# Replacements in a nanobody directed at a YlxR domain-containing protein

The target is a YlxR domain-containing protein from Tissierellia, or possibly one domain of it.

Target sequence: MRRCVVCMEGAPKNELLRIVKTDDGVVFDKSGKMNGRGAYVMKDEKCLLSPKLRDKLQAALKINIKNEDFEVLLDNIKKESE

Starting nanobody, numbered sequentially rather than by an antibody scheme: EVQLVESGGGTVQPGGSLRLSCEVSGTISLIVFGGWDRQAPGKQRELVATIASNGWTYYADSVKGRFAISRDKDKNTVYLEMNNLKPEDTAVYYCDVAAYRRGTYDQIQSWGQGTQVTVSS

Predicted starting complex, target first:
């Protein structure tokens, strides 16, 4: 059980996407096994397309996300959700 | 400063159509998220639809198949096409935007404004 950083509701890990801080920015952790600080977001477009998403991720991961890295993250999450 | 101007509301009969517009004034480089909320009297504000910079869209279950969100690639404008309108769609509609402005990421919300949509027989 992990809590979504956008809606703050708890869910089983298989209902959440894990986003991990890396040296190069942030990435979607498809395997769930990447080392590092992670944040979870519901596999629900209501949370994934929230205008608050970026700020919530920055707070949870304690980083500043570059604009270009956030665009790449959005594209990768979209591909995974389709 | 950056401001939002909502328009396109009005009174229509059930089954009617309206197109809402949200124009973002000022200098912005990219709308990352554009969305519409609504609030009926005595109810909490609810998210109706969102569109992201990569074309990904979200719709609340109550409006799926009837509403379409889009944005104008030539303007800083987000649209909500509302078809087959029902009395329960009656509300004040608000635009919310997250955008890049000169390298910063800004959330821009409508305060006390909005556009009234009334669906009545």
């Amino acid at each position: 059980m992990r809590r979504c950083v956008v809606c703050m509701e708890g869910a089983p890990k298989n209902e959440l996407l894990r986003i991990v801080k890396t040296d190069d920015g942030v990435v979607f952790d498809k395997s769930g096994k990447m080392n590092g600080r992670g944040a979870y977001v519901m596999k629900d477009e209501k949370c994934l397309l929230s205008p608050k998403l970026r700020d919530k991720l920055q707070a949870a991961l304690k980083i500043n996300i570059k604009n270009e890295d956030f665009e790449v993250l959005l594209d990768n999450i979209k591909k995974e959700s389709e | 400063e950056v401001q939002l101007v909502e328009s396109g509301g009005g009174t229509v009969q059930p089954g009617g159509s309206l197109r809402l517009s949200c124009e973002v004034s000022g200098t912005i480089s990219l709308i990352v998220f554009g969305g519409w909320d609504r609030q009926a009297p005595g109810k909490q504000r609810e998210l109706v639809a969102t569109i992201a910079s990569n074309g990904w869209t979200y719709y609340a279950d109550s409006v799926k198949g009837r509403f379409a969100i889009s944005r104008d690639k030539d303007k800083n404008t987000v649209y909500l096409e509302m078809n087959n309108l029902k009395p329960e769609d009656t509300a004040v509609y608000y635009c919310d935007v997250a955008a890049y402005r000169r390298g910063t990421y800004d959330q821009i919300q409508s305060w006390g404004q909005g556009t009234q949509v009334t669906v009545s027989s």

Every structure and every effect on binding described here is a computational prediction, not a measurement.

## Trial 1: Y105W

Q: The binder's Tyr105, in CDR3, rests against the target's Arg54. In which direction is Y105W predicted to shift affinity?

A: Downward; affinity is expected to drop, and the starting design remains the baseline. The variant cannot be placed reliably on the target, so the idea that tryptophan is too bulky here is only a guess.

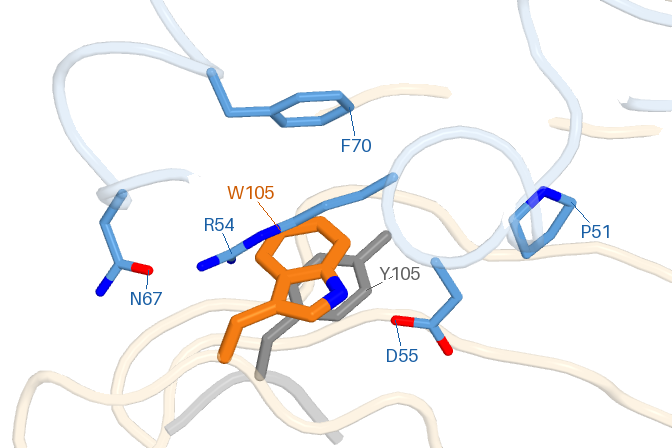
Y105W beside target Pro51, Arg54, Asp55, Asn67 and Phe70, with the old side chain gray, the new one orange and target residues blue. Here and below, any dashes link polar atoms that lie close in one sampled model; the text follows the consensus of the predictions, so the two can differ.

## Trial 2: F33L + Y105D

Q: Phe33 in CDR1 contacts the target's Leu49, Ser50, Pro51, Phe70 and Leu74, while the binder's Tyr105 meets target Arg54. What does F33L + Y105D do to predicted affinity?

A: It raises it, and both replacements enter the baseline. Leu33 keeps target Leu49, Pro51 and Phe70. Asp105 lies against target Lys66 and makes backbone-mediated hydrogen bonds with Arg54 and Asn67. Elsewhere, the binder's Asp96 gains a salt bridge to target Lys52. A short acidic residue may suit the basic neighbours of position 105, but neither replacement can be credited alone.

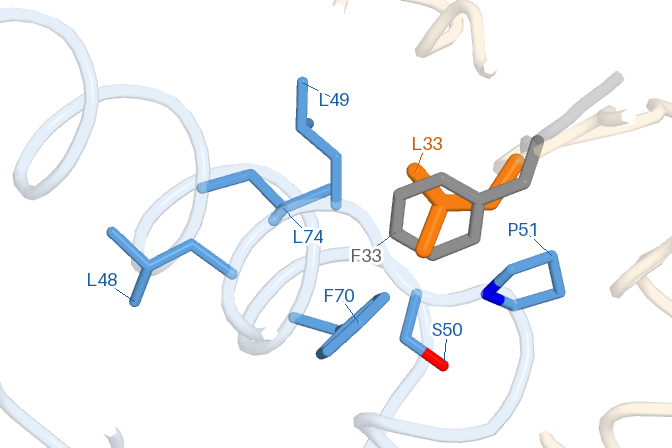
F33L with target Leu48, Leu49, Ser50, Pro51, Phe70 and Leu74.

## Trial 3: Y58D + Y100S + D105L

Q: Tyr58 in CDR2 lies across target Glu45, Lys46 and Leu49. In CDR3, Tyr100 meets target Asn67 and Glu71, and Asp105 meets target Arg54, Lys66 and Asn67. Is Y58D + Y100S + D105L tolerated?

A: No, much predicted affinity is lost, and the baseline stands. No dependable bound arrangement emerges. Removing two aromatic rings and an acidic group may take away too much interface at once.

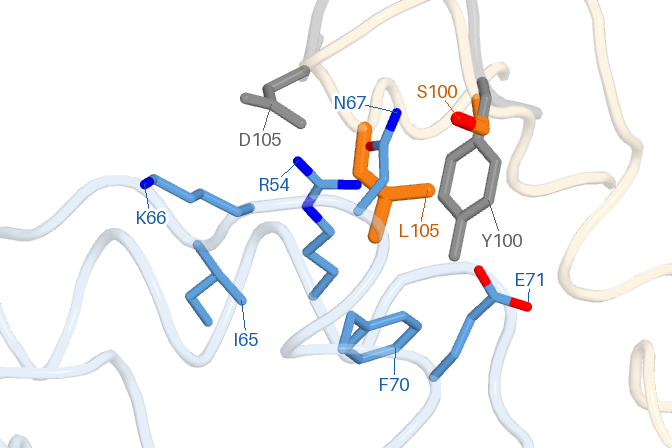
D105L and Y100S, overlaid on the earlier design's pose, with target Arg54, Ile65, Lys66, Asn67, Phe70 and Glu71.

## Trial 4: T57D + D105I

Q: Thr57 in CDR2 only grazes target Glu45 and Leu49, while the binder's Asp105 engages target Arg54, Lys66 and Asn67. Is T57D + D105I worth synthesizing for tighter binding?

A: No, it is predicted to bind far worse and is set aside. Ile105 keeps the backbone hydrogen bond to target Arg54 but leaves Lys66 and touches Asn67 without bonding. Asp57 stays peripheral. Either those losses or a new negative charge near target Glu45 could be responsible.

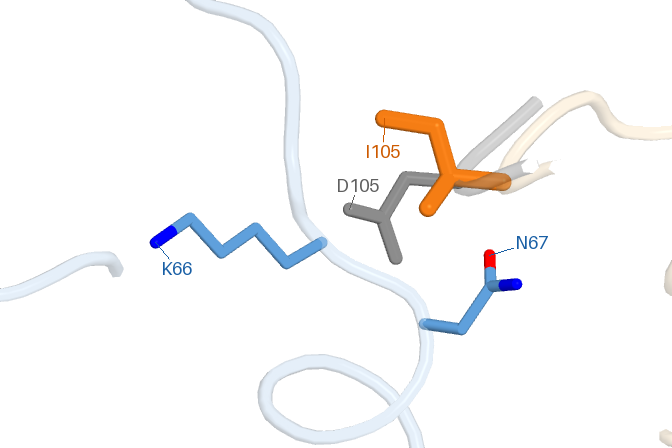
D105I with target Lys66 and Asn67.

## Trial 5: L30M + Y58N + D105E

Q: Leu30 in CDR1 brushes target Glu71. The binder's Tyr58 covers target Glu45, Lys46 and Leu49, and its Asp105 meets target Arg54, Lys66 and Asn67. Does L30M + Y58N + D105E weaken the modelled interaction?

A: Yes, greatly, so the baseline is kept. The variant's placement is too uncertain to read contacts from. Losing the ring at 58 or lengthening the acid at 105 might contribute.

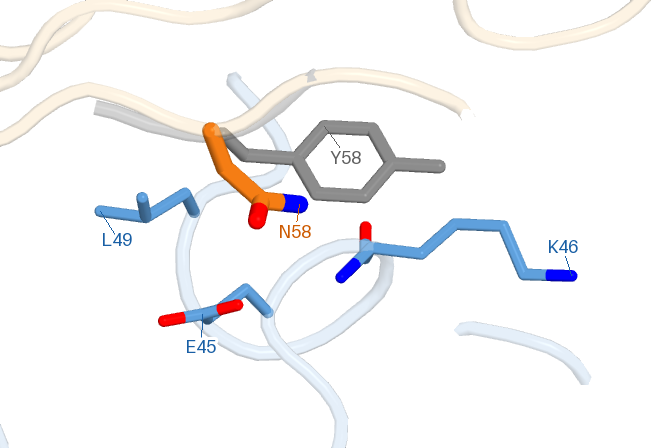
Y58N, overlaid on the earlier design's pose, with target Glu45, Lys46 and Leu49.

## Trial 6: V32Y + Y58F

Q: Val32 in CDR1 touches target Phe70, and the binder's Tyr58 touches target Glu45, Lys46 and Leu49. Which way does V32Y + Y58F shift predicted affinity?

A: Neither way, and the baseline stays. Tyr32 reaches target Arg54 as well as Phe70, while Phe58 keeps target Glu45 and Lys46. Polar contacts elsewhere are both gained and lost, and may balance out. The hydroxyl at 58 seems dispensable in this pairing.

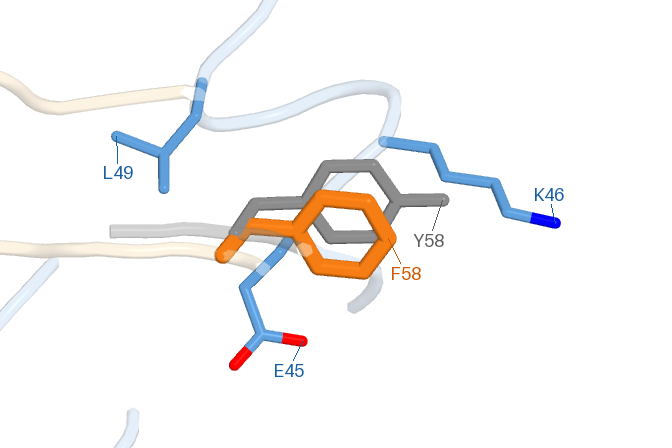
Y58F with target Glu45, Lys46 and Leu49.

## Trial 7: T50E + Y100F

Q: Thr50 in CDR2 hydrogen-bonds to the backbone of target Leu49 and touches Pro51. The binder's Tyr100 bonds to the backbone of target Asn67 and touches Glu71. What does T50E + Y100F do to predicted affinity?

A: It lowers it sharply, and neither replacement is kept. There is no trustworthy complex to inspect. Both hydroxyls are gone, and glutamate plausibly fits poorly beside nonpolar leucine and proline.

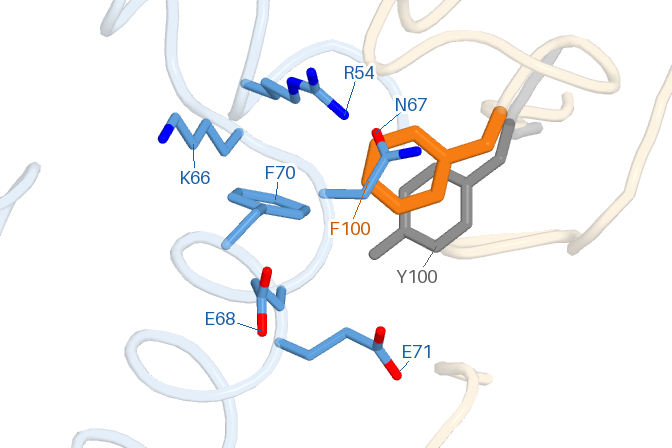
Y100F, overlaid on the earlier design's pose, with target Arg54, Lys66, Asn67, Glu68, Phe70 and Glu71.

## Trial 8: L30I + Y100L

Q: The binder's Leu30 skims target Glu71, and its Tyr100 contacts target Asn67 and Glu71. Is L30I + Y100L tolerated?

A: Yes, with predicted affinity about unchanged, so the baseline remains. Ile30 has no lasting contact, and Leu100 rests on target Asn67 without a hydrogen bond. Tyrosine's hydroxyl therefore looks nonessential, which casts suspicion on T50E in trial 7.

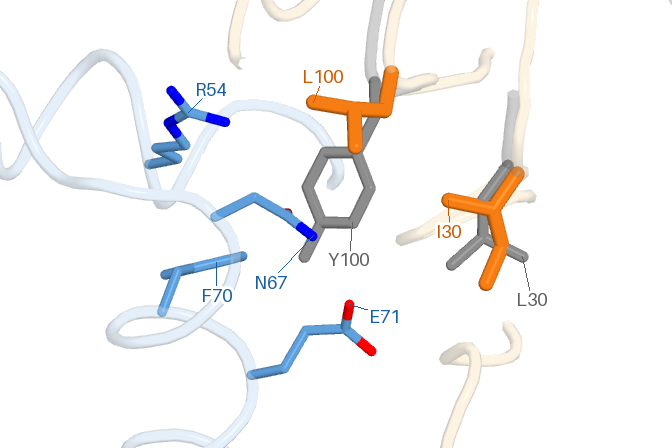
Y100L and L30I with target Arg54, Asn67, Phe70 and Glu71.

## Trial 9: T50W + A98F

Q: The binder's Thr50 sits against target Leu49 and Pro51, and Ala98 in CDR3 touches the same proline. Is T50W + A98F worth making for tighter binding?

A: No, it is expected to bind far worse and is dropped. Its position on the target is unresolved. Two large rings may simply not fit where two small side chains already reach the surface.

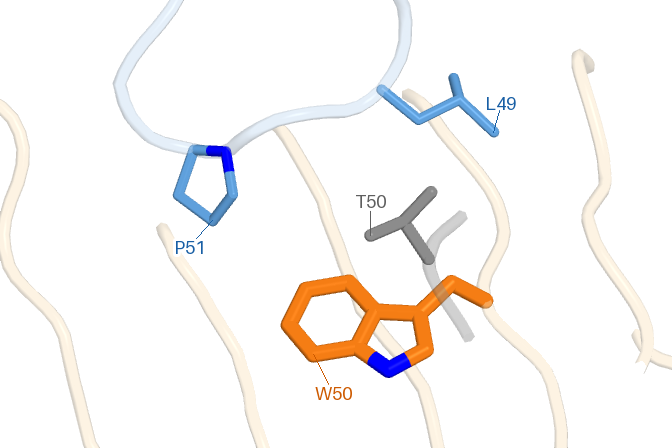
T50W with target Leu49 and Pro51.

## Trial 10: T104S

Q: Thr104 in CDR3 hydrogen-bonds through its backbone to target Asn67. Does T104S weaken the modelled interaction?

A: No, it is essentially unaffected, and the baseline keeps threonine. Ser104 makes the same bond, presumably because a backbone contact does not need the lost methyl group.

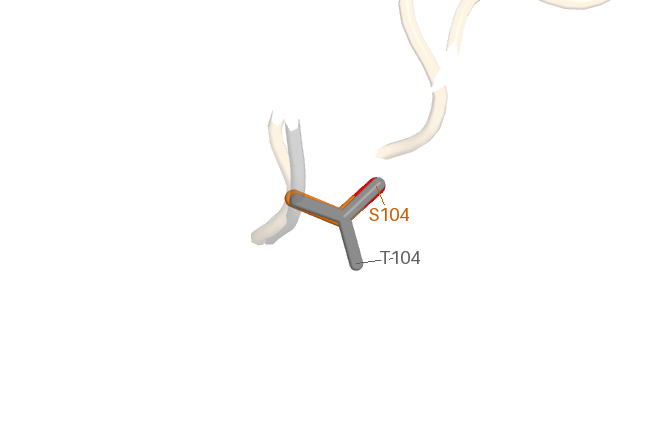
T104S, with no target residue close enough to be drawn.

## Trial 11: Q109L

Q: Gln109 in CDR3 lies against target Pro51 and Lys52. In which direction does Q109L move predicted affinity?

A: Upward, and Leu109 joins the baseline. It contacts target Pro51, whose nonpolar ring probably suits leucine better than an amide. The binder's Gln107 also switches its hydrogen bond from target Arg54 to Asp55. The gain comes even though the binder's Asp96 loses its salt bridge to target Lys52.

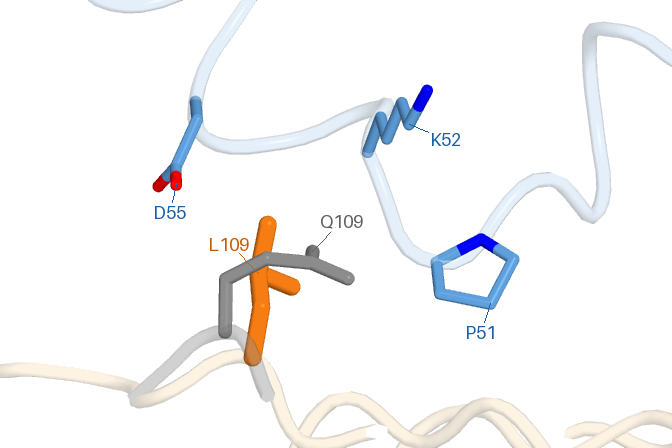
Q109L with target Pro51, Lys52 and Asp55.

## Trial 12: N54H + D105G

Q: Asn54 in CDR2 hydrogen-bonds to target Asp75 and, through its backbone, to Lys78. The binder's Asp105 engages target Arg54, Lys66 and Asn67. What does N54H + D105G do to predicted affinity?

A: It lowers it greatly, leaving the baseline in place. No clear binding mode is found. Histidine may fail to reproduce asparagine's bonding, and glycine may loosen CDR3, but the two effects cannot be separated.

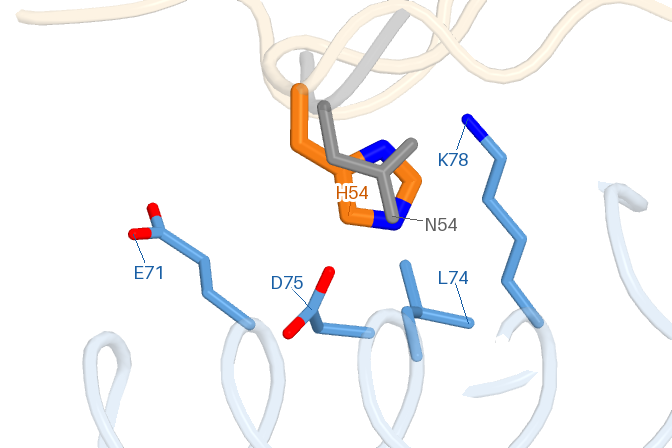
N54H with target Glu71, Leu74, Asp75 and Lys78.

## Trial 13: Y58V + Q107S

Q: The binder's Tyr58 now rests on target Glu45 and Lys46. Gln107 in CDR3 touches target Arg54 and bonds to Asp55. Is Y58V + Q107S tolerated?

A: No, predicted affinity falls steeply, and the pair is discarded. Val58 touches target Glu45 and Leu49 but not Lys46, while Ser107 keeps target Arg54 without the Asp55 bond. Both side chains may be too short to reach their former partners.

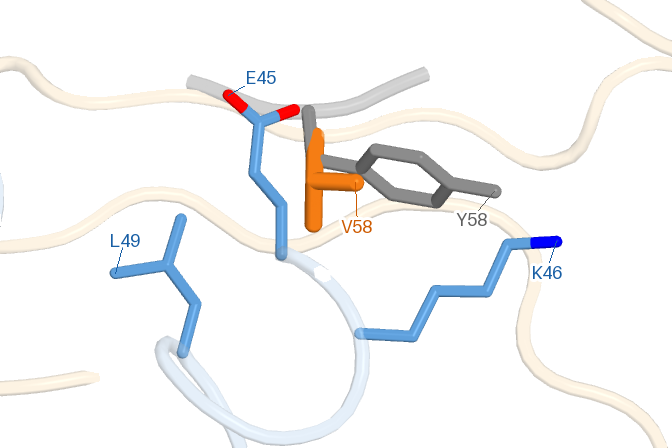
Y58V with target Glu45, Lys46 and Leu49.

## Trial 14: L33R

Q: The binder's Leu33 sits among target Leu49, Pro51 and Phe70. Is L33R worth synthesizing for tighter binding?

A: No, it is computed to bind far worse, so leucine stays. Arg33 bonds to the backbone of target Leu49 and touches Ser50 and Pro51, but loses Phe70. The binder's Gln107 also loses its contacts. Placing a charge in this hydrophobic patch probably costs more than the new bond repays.

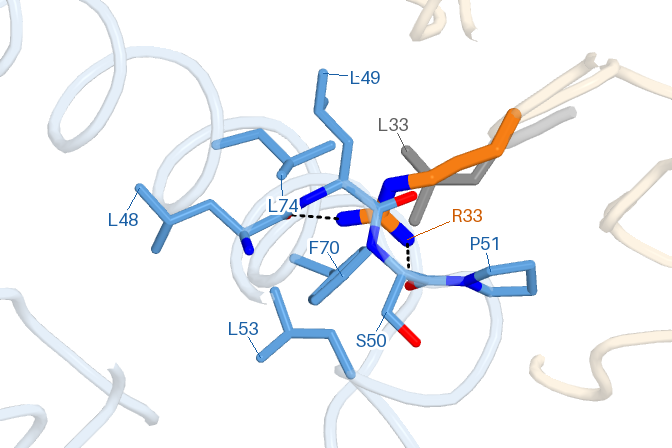
L33R with target Leu48, Leu49, Ser50, Pro51, Leu53, Phe70 and Leu74.

## Trial 15: S53I + D96F

Q: Ser53 in CDR2 has no persistent target contact, and Asp96 in CDR3 only grazes target Pro51. Does S53I + D96F weaken the modelled interaction?

A: No, it is predicted to tighten, and both replacements are carried forward. Phe96 settles against target Pro51, while Ile53 merely brushes target Glu71. The binder's Thr50 and Tyr58 regain contacts with target Leu49, although its Leu33 loses its close packing. An aromatic ring against proline is a plausible source of the gain, but it is not tested alone.

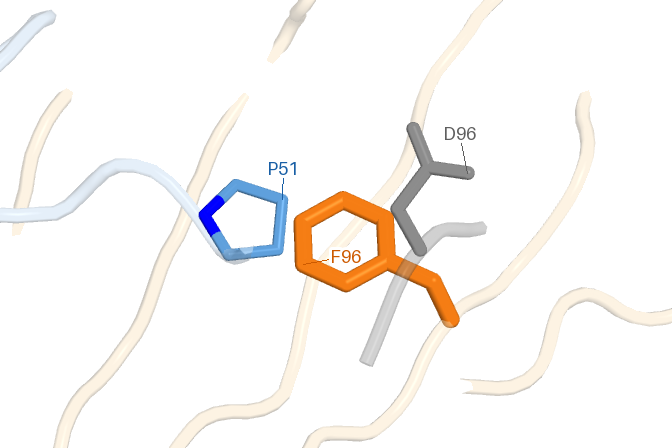
D96F with target Pro51.

## Trial 16: L33F + T57V + D105Q

Q: The binder's Leu33 now only skims target Leu49, Ser50 and Pro51, and its Thr57 grazes target Glu45 and Leu49. Its Asp105 engages target Arg54, Lys66 and Asn67. Which way does L33F + T57V + D105Q shift predicted affinity?

A: Upward, making this the baseline. Phe33 contacts target Leu49, Pro51, Phe70 and Leu74, while Val57 stays peripheral. Gln105 keeps the hydrogen bonds with target Arg54 and Asn67, and the binder's Leu109 and framework Trp111 gain contact with target Lys52. Refilling the hydrophobic patch may help, and position 105 apparently needs no negative charge.

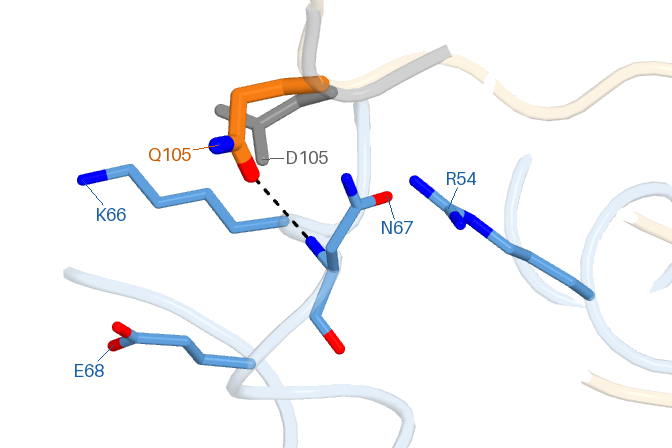
D105Q with target Arg54, Lys66, Asn67 and Glu68.

## Trial 17: L30N + V57T

Q: The binder's Leu30 makes no lasting target contact, and its Val57 lightly brushes target Glu45 and Leu49. What does L30N + V57T do to predicted affinity?

A: Nothing meaningful, and the baseline holds. Asn30 remains unengaged and Thr57 makes the same faint contacts, suggesting that both lie at the margin of the interface.

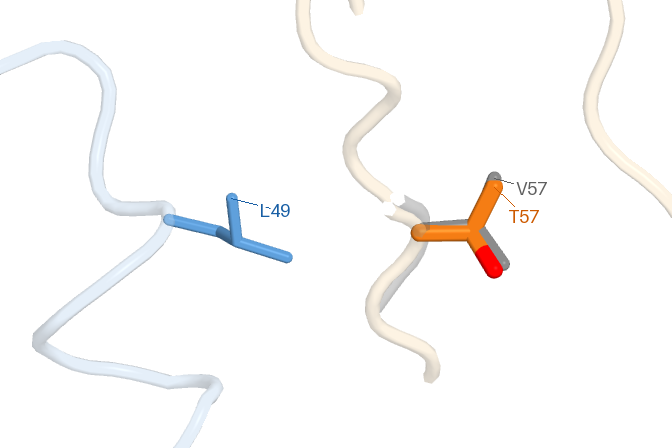
V57T with target Leu49.

## Trial 18: V57T

Q: The binder's Val57 still just reaches target Glu45 and Leu49. Is V57T tolerated on its own?

A: Yes, with predicted affinity about unchanged, and the baseline keeps valine. Thr57 grazes the same residues. The gain in trial 16 therefore probably comes from L33F, D105Q or both.

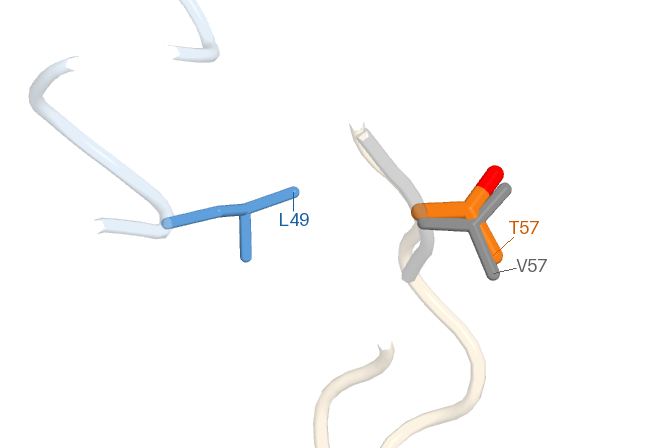
V57T beside target Leu49.

## Trial 19: V32I + Q105D

Q: The binder's Val32 touches target Phe70, and its Gln105 bonds with target Arg54 and Asn67. Is V32I + Q105D worth making for tighter binding?

A: No, it is predicted to bind worse and is not adopted. Ile32 still touches target Phe70. Asp105 adds contact with target Lys66 and further bonding to Asn67, but sits close to the negatively charged Glu68. Repulsion may outweigh those additions, though the larger Ile32 could also contribute. The gain in trial 2 is compatible with this, since aspartate there replaces tyrosine rather than glutamine.

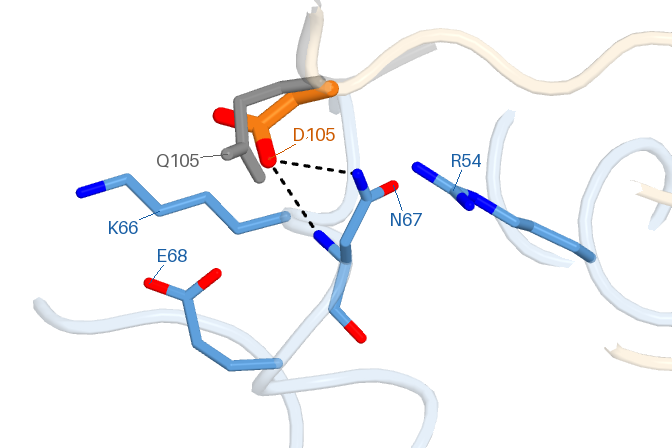
Q105D with target Arg54, Lys66, Asn67 and Glu68.

## The resulting design

The best design overall comes from trial 16 and differs from the start by S53I + T57V + D96F + Y105Q + Q109L. It is predicted to bind far better than the starting nanobody, with a confidently modelled interface.

Final sequence: EVQLVESGGGTVQPGGSLRLSCEVSGTISLIVFGGWDRQAPGKQRELVATIAINGWVYYADSVKGRFAISRDKDKNTVYLEMNNLKPEDTAVYYCFVAAYRRGTQDQILSWGQGTQVTVSS

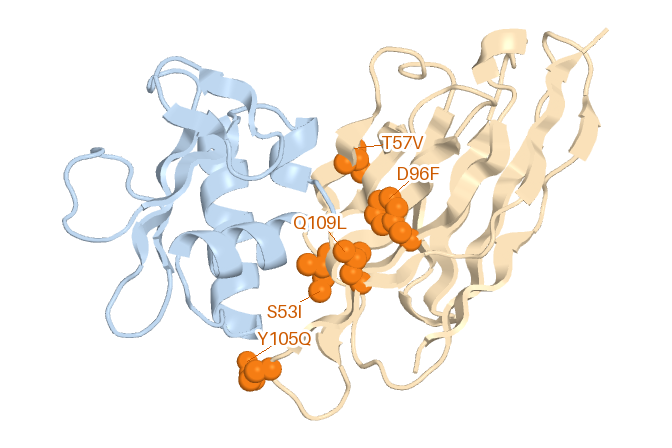
The whole final complex, with the target pale blue, the binder pale orange and side chains that differ from the start as orange spheres.

## What this target wants from a binder

The predictions favor hydrophobic cover for the target's Leu49, Pro51, Phe70 and Leu74, supplied by the binder's Val32, Phe33, Phe96 and Leu109. Beside them, they favor keeping Thr50 and Ala98 small.

In CDR2, the favored designs retain an aromatic ring at 58 and Asn54 bonding to target Asp75 and Lys78. The binder's Trp56 spans target Glu45, Leu48, Leu49, Ile77, Lys78 and Ser81, though no trial tests replacing it.

In CDR3, the predictions favor neutral hydrogen-bonding residues, Gln105 and Gln107, facing target Arg54, Asp55 and Asn67. Binder positions 30, 57 and 104 allow some variation, and 100 accepts leucine as well as tyrosine.

The clearest things to avoid in the binder are arginine at 33 and tryptophan at 105, each of which lowers predicted affinity on its own. Charge or bulk at 50, bulk at 98, a nonaromatic residue at 58, and leucine, isoleucine, glutamate or glycine at 105 also look unfavorable, although that evidence comes only from combined replacements.